Nanobody design against a plant transmembrane protein 256 homolog

The target is a transmembrane protein 256 homolog from flowering plants (Magnoliopsida), possibly one domain of it.

Target sequence: MGNCVRSNLRDLGGRRSMDPRIWHKVAAVSGMAALGLGTYGAHVFKPENPSYKQVWQTASLYHLVHTAALVSAPSTKYPNIFGGLLTAGIVAFSGTCYMVALREDRKFSTLAPFGGFAFIAAWTTLLF

Starting nanobody (VHH): QVQLVESGGGLVQAGGSLRLSCAASGLTLSTYYTGWFRQAPGKEREFVAAINTYGDIHYADSVKGRFTISRDNSKNTQYLQMNSLKPEDTAVYYCAALRGNPFRPTGEFDYWGQGTQVTVSS

Co-folded model of the target and the binder:
Amino acid sequence: MGNCVRSNLRDLGGRRSMDPRIWHKVAAVSGMAALGLGTYGAHVFKPENPSYKQVWQTASLYHLVHTAALVSAPSTKYPNIFGGLLTAGIVAFSGTCYMVALREDRKFSTLAPFGGFAFIAAWTTLLF
Amino acid sequence: QVQLVESGGGLVQAGGSLRLSCAASGLTLSTYYTGWFRQAPGKEREFVAAINTYGDIHYADSVKGRFTISRDNSKNTQYLQMNSLKPEDTAVYYCAALRGNPFRPTGEFDYWGQGTQVTVSS
């Protein structure tokens, strides 16, 4: 029974490094949010200027796509870099685009390009 | 440079019809999110009708069923057919175009015409 004691000690001390399976939980929360926001955008969100509905749809598309990618983060060579960059990208790109659409004010989209580059950087880590 | 030039405005009696035209130069309308806005005296500019980059059409609730937006890509011209006009449709009508930016999506239209006056008398 030495393996049981050793695994228990690893469980007690294993919080020194981030468990890569945290990215499954982040993806689950993000996925539920993306579905809720997607449903809101489809059925409730009626902006005065319908070009903002297109902004919402773009935000929703990128949110869902990168949430799906986030599920795979624990299986990557650099799970915390990949997952962190995807999460930062979701917040900076999709989050600000949702805000732009709600407020109808392009000022809130200042961070969107940063989120786009965070996504690019995340995908790039898969090459190494 | 980019120009959007509206025409076809005028005075019409209630229940009548007008057709507005918007000729574009310096851009290809079919690749832009394009539409019509209007501004009545003392009011903010409001949305009327639009065609997105995929060809989907949207109307304001106040004009739905009475107005029809269309585009002739060979003439690089967009149209607004206005039927069953009411005095509350009286406004300056503007043609507008939005260039998509995939890294910074916004909903603000970048190009505007000079406007054409539509007056609907009782």
């Amino acid at each position: 029974m030495g393996n049981c004691v050793r695994s228990n000690l690893r469980d007690l001390g294993g919080r020194r490094s981030m468990d890569p399976r945290i990215w499954h939980k982040v993806a689950a929360v993000s996925g539920m949010a993306a579905l809720g926001l997607g449903t809101y955008g489809a059925h409730v969100f009626k902006p005065e200027n319908p070009s903002y509905k297109q902004v919402w749809q773009t935000a929703s598309l990128y949110h869902l796509v990168h949430t799906a990618a986030l599920v795979s983060a624990p299986s990557t060579k650099y799970p915390n870099i990949f997952g962190g960059l995807l999460t930062a990208g979701i917040v900076a790109f999709s989050g600000t685009c949702y805000m732009v659409a709600l407020r109808e004010d392009r000022k809130f989209s200042t961070l969107a390009p940063f989120g786009g580059f965070a996504f690019i950087a995340a995908w790039t880590t898969l090459l190494f | 440079q980019v120009q959007l030039v509206e025409s076809g405005g005028g005075l019409v009696q209630a229940g009548g019809s007008l057709r507005l035209s918007c000729a574009a130069s310096g851009l290809t309308l079919s690749t832009y999110y394009t539409g019509w806005f209007r501004q009545a005296p003392g009011k903010e500019r409001e949305f009327v009708a639009a065609i997105n980059t995929y060809g989907d059409i949207h109307y304001a609730d106040s004009v739905k069923g009475r107005f029809t937006i269309s585009r002739d890509n060979s003439k690089n011209t967009q149209y607004l057919q206005m039927n069953s006009l009411k005095p509350e449709d009286t406004a300056v009508y503007y043609c507008a175009a939005l260039r998509g930016n995939p890294f910074r999506p916004t909903g603000e239209f970048d190009y505007w015409g000079q406007g054409t006056q539509v007056t609907v008398s009782s």

The site is mostly helical, including target P50 to Y62, F93 to V100 and R106 to I120, with E48 and N49 in a loop. Numbering is sequential along each chain, without an antibody scheme. All structures and binding changes are computed by a prediction model, and none is measured in the lab.

1. Y33N and F109Q replace two aromatics. CDR1's Y33 packs against target S51 and Q54 and hydrogen-bonds to the P50 and S51 backbone, while CDR3's F109 rests on target S51. Carrying both replacements, the binder forms a weaker predicted interaction than the starting design, which remains the current lead. No reliable pose emerges, perhaps because small amides cannot cover the surface the rings did.

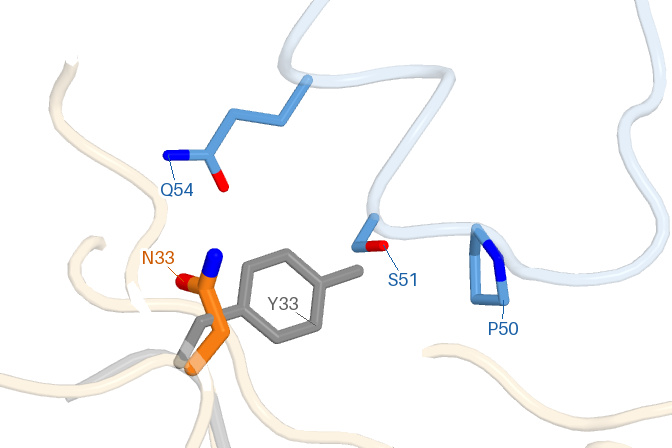
Y33N laid onto the earlier pose by target P50, S51 and Q54, with the old side chain gray, the new orange and the target blue. These views use one predicted model apiece and draw its polar contacts as dashes; the text goes by what most predictions agree on, which may be fewer bonds.

2. Y33F removes the tyrosine hydroxyl, alongside R104P and E108G in CDR3. R104 hydrogen-bonds to target R106, S109 and T110 and touches P113; E108 pairs with target R106 but lies near the like-charged D105. With these replacements, predicted binding comes out far stronger, and the mutant becomes the current lead. F33 packs on target P50, S51 and Q54, P104 keeps the P113 contact, and G108's backbone hydrogen-bonds to target S51 and Y52. Shedding two long, charged side chains may let CDR3 settle closer, though no replacement can be credited alone.

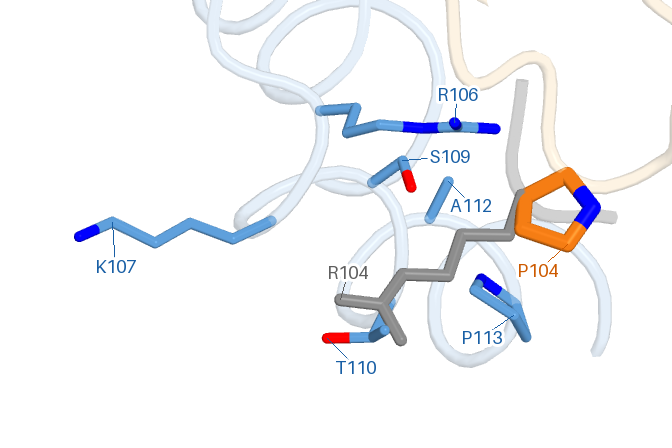
R104P beside target R106, S109, T110 and P113.

3. A50G and T53N alter CDR2, where A50 only grazes target P50 and T53 grazes target Q54. In this mutant the modelled interaction is strengthened, and both replacements carry forward. G50 makes no lasting contact, while N53 hydrogen-bonds to target Q54. Pairing two amides is a plausible source of the gain, although the glycine may contribute indirectly.

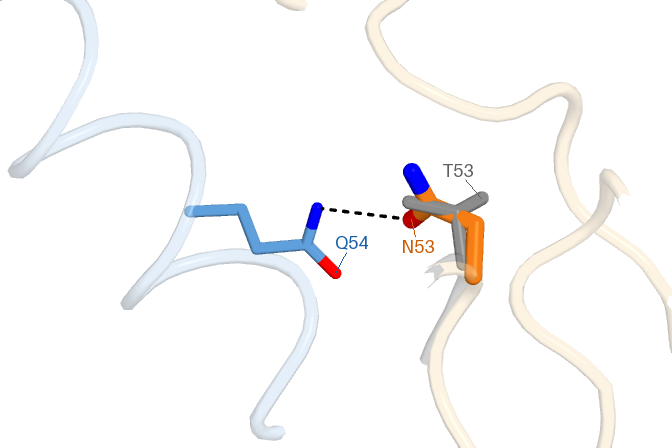
T53N beside target Q54.

4. N53L removes that amide, and T106Q lengthens a CDR3 residue that hydrogen-bonds to target R106 and packs against it and S109. Following these replacements, the target is expected to be bound far worse than by the current lead. The model finds no dependable pose. Leucine cannot hydrogen-bond to target Q54, and glutamine may overshoot threonine's space.

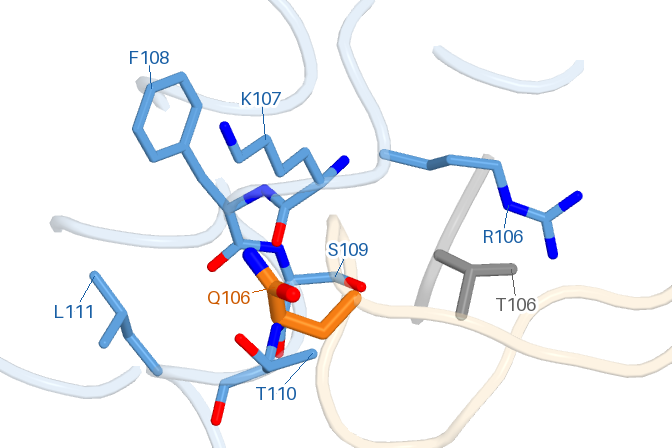
T106Q laid onto the earlier pose by target R106, S109 and T110.

5. G107D and D110W change two CDR3 partners of target R106: G107 bonds to it through the backbone, and D110 forms a salt bridge. Predicted affinity is severely compromised, with no credible pose. Tryptophan forfeits the charge pair, and aspartate may crowd the loop where glycine had no side chain.

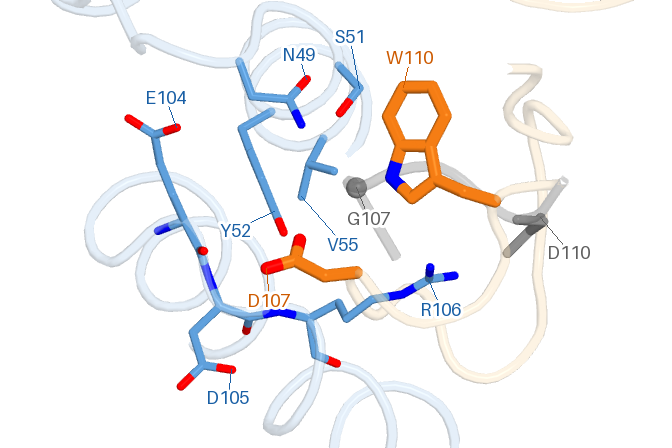
G107D and D110W laid onto the earlier pose by target S51, D105 and R106.

6. P104S, F109W and D110G all fall in CDR3. P104 touches target P113, F109 packs on target N49 and S51 and bonds through its backbone to R106, and D110 supplies the salt bridge. Carrying all three, the binder forms a far weaker predicted interaction than the current lead. Its placement is uncertain; the missing charge, a bulkier ring or a looser loop could each be responsible.

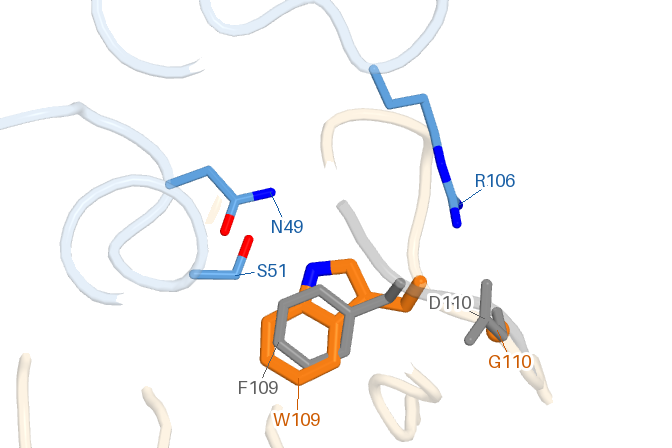
F109W and D110G laid onto the earlier pose by target N49, S51 and R106.

7. F33Q replaces the ring on target P50, S51 and Q54, and P105L replaces a CDR3 proline nestled among target V55, T58, F93 and C97. With this pair, computed binding comes out much weaker, and no trustworthy pose is found. Leucine is still hydrophobic, so its shape, the lost proline rigidity or the missing ring at 33 may be the trouble.

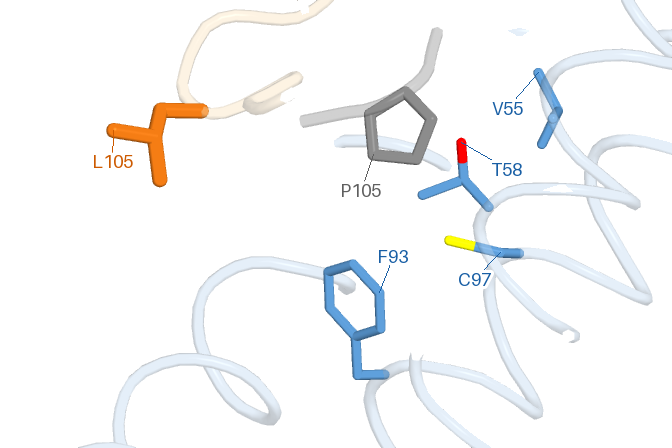
P105L laid onto the earlier pose by target V55, T58, F93 and C97.

8. F33W enlarges the ring on that same target patch, while T106N swaps the threonine against target R106 and S109 for an amide. In this mutant the predicted interaction is greatly weakened, without a settled pose. The indole may be too large, or asparagine may fail to reproduce threonine's fit.

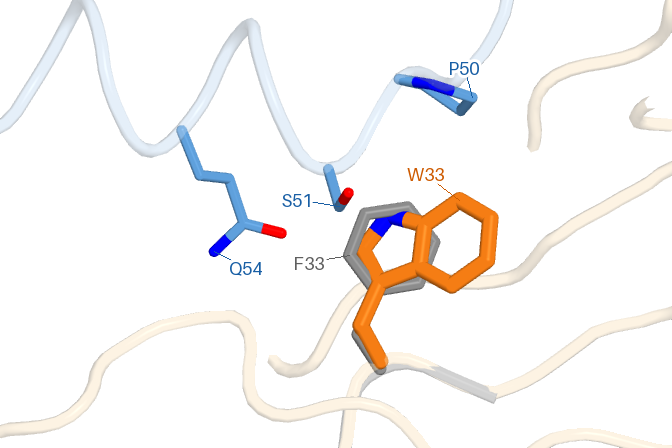
F33W laid onto the earlier pose by target P50, S51 and Q54.

9. F33Y restores the starting tyrosine over target P50, S51 and Q54, and G107K adds a long cation at the backbone contact with target R106. Following these replacements, the target is expected to be bound much worse, and the model cannot place the binder reliably. Tyrosine was accommodated in the starting design, so suspicion falls mainly on lysine's bulk and charge.

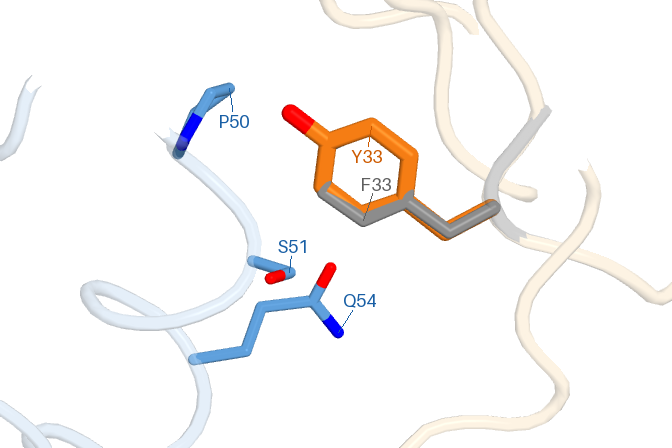
F33Y laid onto the earlier pose by target P50, S51 and Q54.

10. Y54F trims a CDR2 residue that only brushes target Q54, and G107S adds a small side chain to the glycine bonded to target R106. Predicted affinity is badly compromised, with no convincing pose. Since the binder's Y54 is peripheral, the likelier explanation is that position 107 needs glycine's small size or backbone freedom.

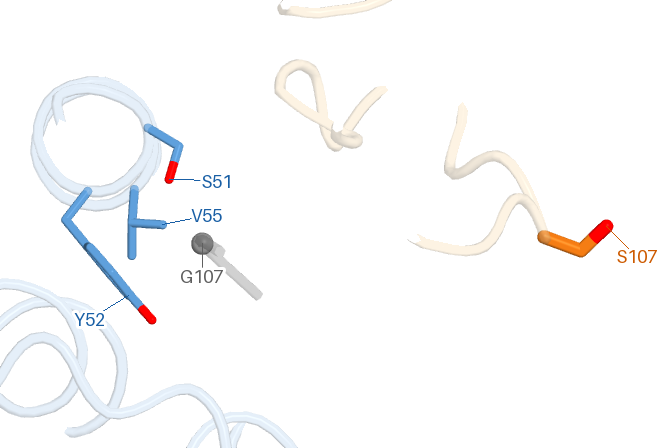
G107S laid onto the earlier pose by target S51, Y52 and V55.

11. L98R charges a CDR3 residue in marginal contact with target S51, and G108P replaces the glycine whose backbone bonds to target S51 and Y52. Carrying both, the binder forms a much weaker modelled interaction and has no well-defined pose. Proline restricts the backbone and lacks an amide hydrogen, while arginine may be repelled by target R106.

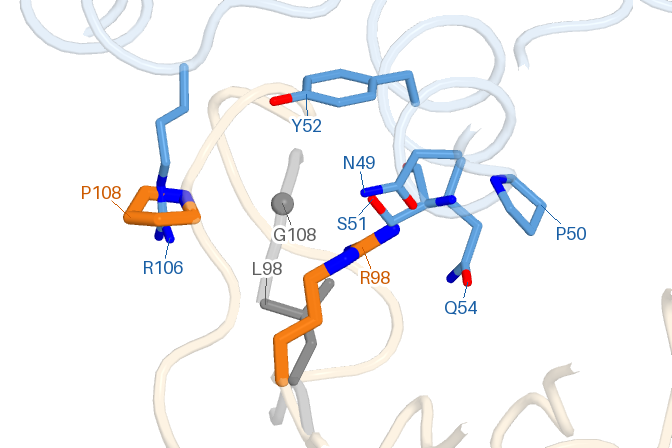
G108P and L98R laid onto the earlier pose by target S51, Y52 and R106.

12. F33M, Y54I and P104R alter the ring on target P50, S51 and Q54, the light touch on Q54, and the contact with P113, respectively. With these replacements, predicted binding comes out far weaker than for the current lead. M33 loses target P50, I54 makes no regular contact, and the binder's F103 leaves target Y62 and F93. R104 hydrogen-bonds to target S109 and still touches P113, which apparently cannot offset the other changes.

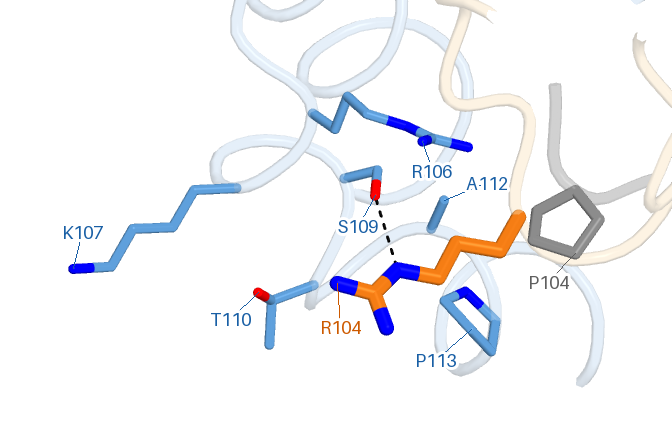
P104R beside target R106, S109, T110 and P113.

13. F33L removes the ring on target P50, S51 and Q54, and P105W puts a large one among target V55, T58, F93 and C97. In this mutant the computed interaction is sharply weakened. The pose shifts: L33 loses target Q54, and W105 keeps only F93 of that pocket, lying instead against target A112 and P113. Tryptophan probably cannot fit where proline sat.

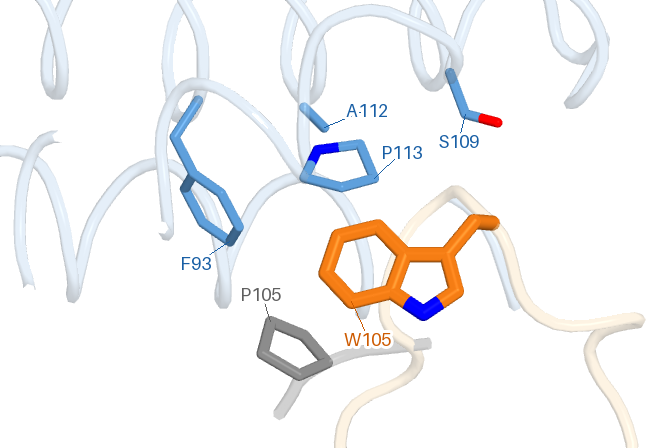
P105W by target F93, A112 and P113, with the old binder laid onto the new pose.

14. Y54V and L98F change residues at the fringes of target Q54 and S51, respectively, while G108L adds bulk at the backbone contact with target S51 and Y52. Following these replacements, the target is predicted to be bound far worse. V54 makes no steady contact, but in a shifted pose F98 and L108 both gain packing, including on target R106. The added bulk seems to displace better contacts, as G108's hydrogen bonds disappear, F33 loses target Q54, and P105 loses target V55 and T58.

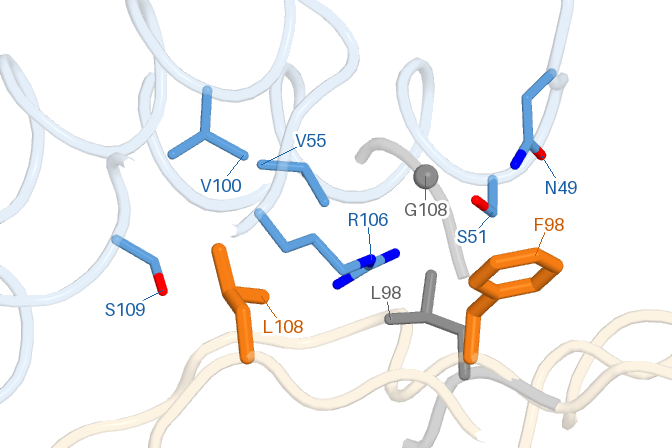
G108L and L98F by target S51, V55 and R106, with the old binder laid onto the new pose.

15. G100P replaces a CDR3 glycine with no stable target contact, and P104Q replaces the proline on target P113. Predicted affinity is improved, making this mutant the current lead. Q104 keeps P113 and hydrogen-bonds to target S109, the binder's N52 gains a bond to target Q54, and F103 moves from target Y62 and F93 to P113 and G116. P100 still makes no steady contact but may stiffen the loop. R104 made similar contacts in mutant 12, so the bond to target S109 alone may not explain the gain.

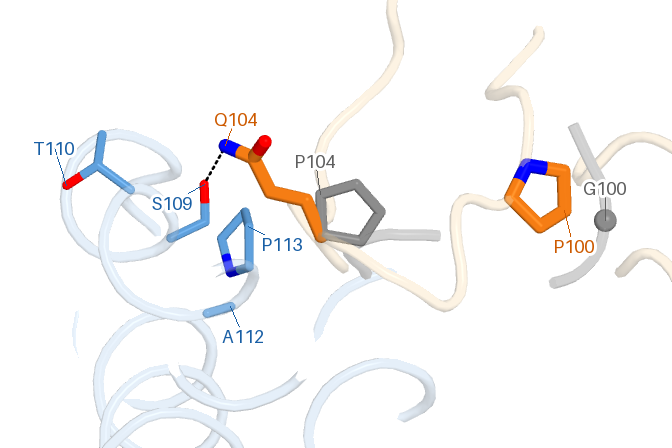
P104Q and G100P, with target S109, T110, A112 and P113.

16. N52T shortens the CDR2 residue newly bonded to target Q54, and G107D again alters the backbone contact with target R106. Carrying this pair, the binder forms a far weaker predicted interaction than the current lead, with no reliable pose. Threonine may not reach target Q54, but G107D, shared with mutant 5, is the stronger suspect.

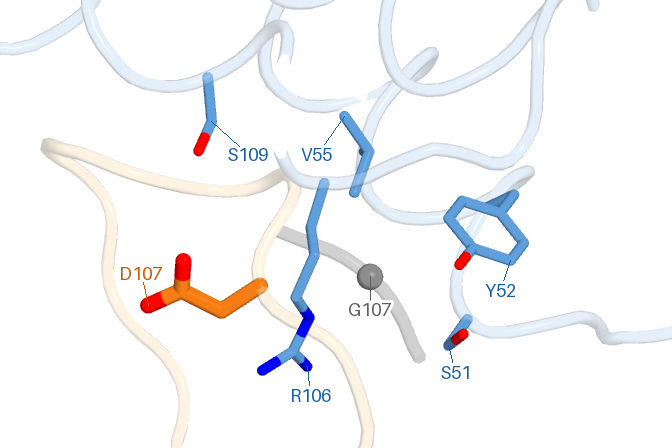
G107D laid onto the earlier pose by target S51, Y52 and R106.

17. Q104F replaces the amide against target S109 and P113, and G107A adds just a methyl to the glycine bonded to target R106. With both, modelled binding comes out much weaker, and the pose is unresolved. Phenylalanine cannot make the side-chain hydrogen bond, and even alanine may be too much at 107.

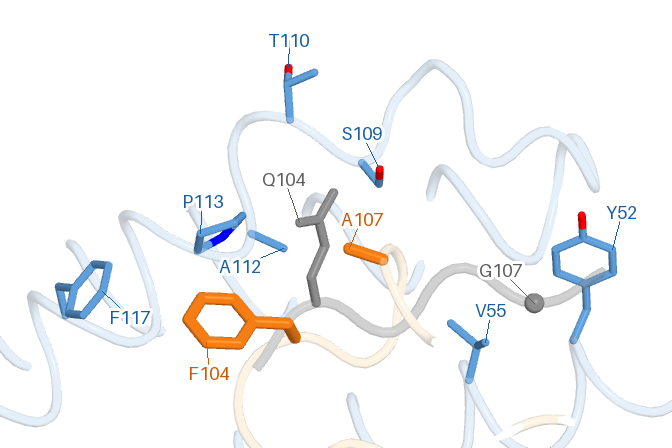
Q104F and G107A with target Y52, V55, S109 and P113.

Mutant 15 is the best design overall, with a confidently modelled interface and far stronger predicted binding than the start. It carries Y33F, A50G, T53N, G100P, R104Q and E108G.

Final sequence: QVQLVESGGGLVQAGGSLRLSCAASGLTLSTYFTGWFRQAPGKEREFVAGINNYGDIHYADSVKGRFTISRDNSKNTQYLQMNSLKPEDTAVYYCAALRPNPFQPTGGFDYWGQGTQVTVSS

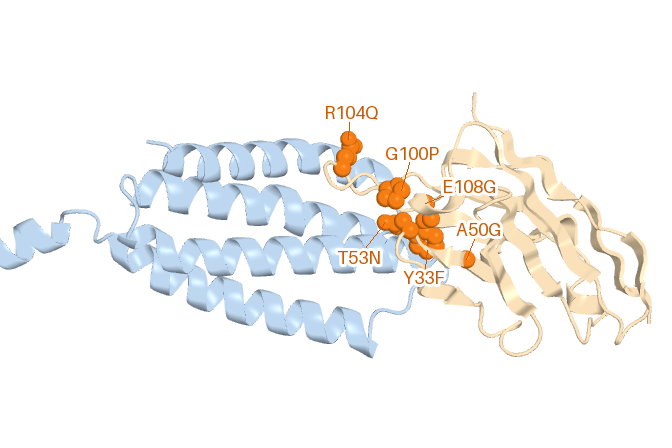
The final complex, with the target pale blue, the binder pale orange and side chains that differ from the start as orange spheres.

The predictions favor a compact CDR3 lying close to the target helices. Binder P105 fills the pocket of target V55, T58, F93 and C97, while F103 covers target P113, G116, F117 and I120. A neutral amide at 104 suits target S109, though proline also serves. Binder T106, the G107 backbone and acidic D110 engage target R106, and G108 and F109 meet target S51. Outside CDR3, the model prefers phenylalanine at 33 over target P50, S51 and Q54, and asparagines at 52 and 53 for target Q54.

The predictions argue against any side chain at binder position 107, bulk at 105 or 108, and losing the ring at 33 or the charge at 110. Because every mutant combines replacements, these preferences are inferred, with glycine at 107 among the most consistently supported.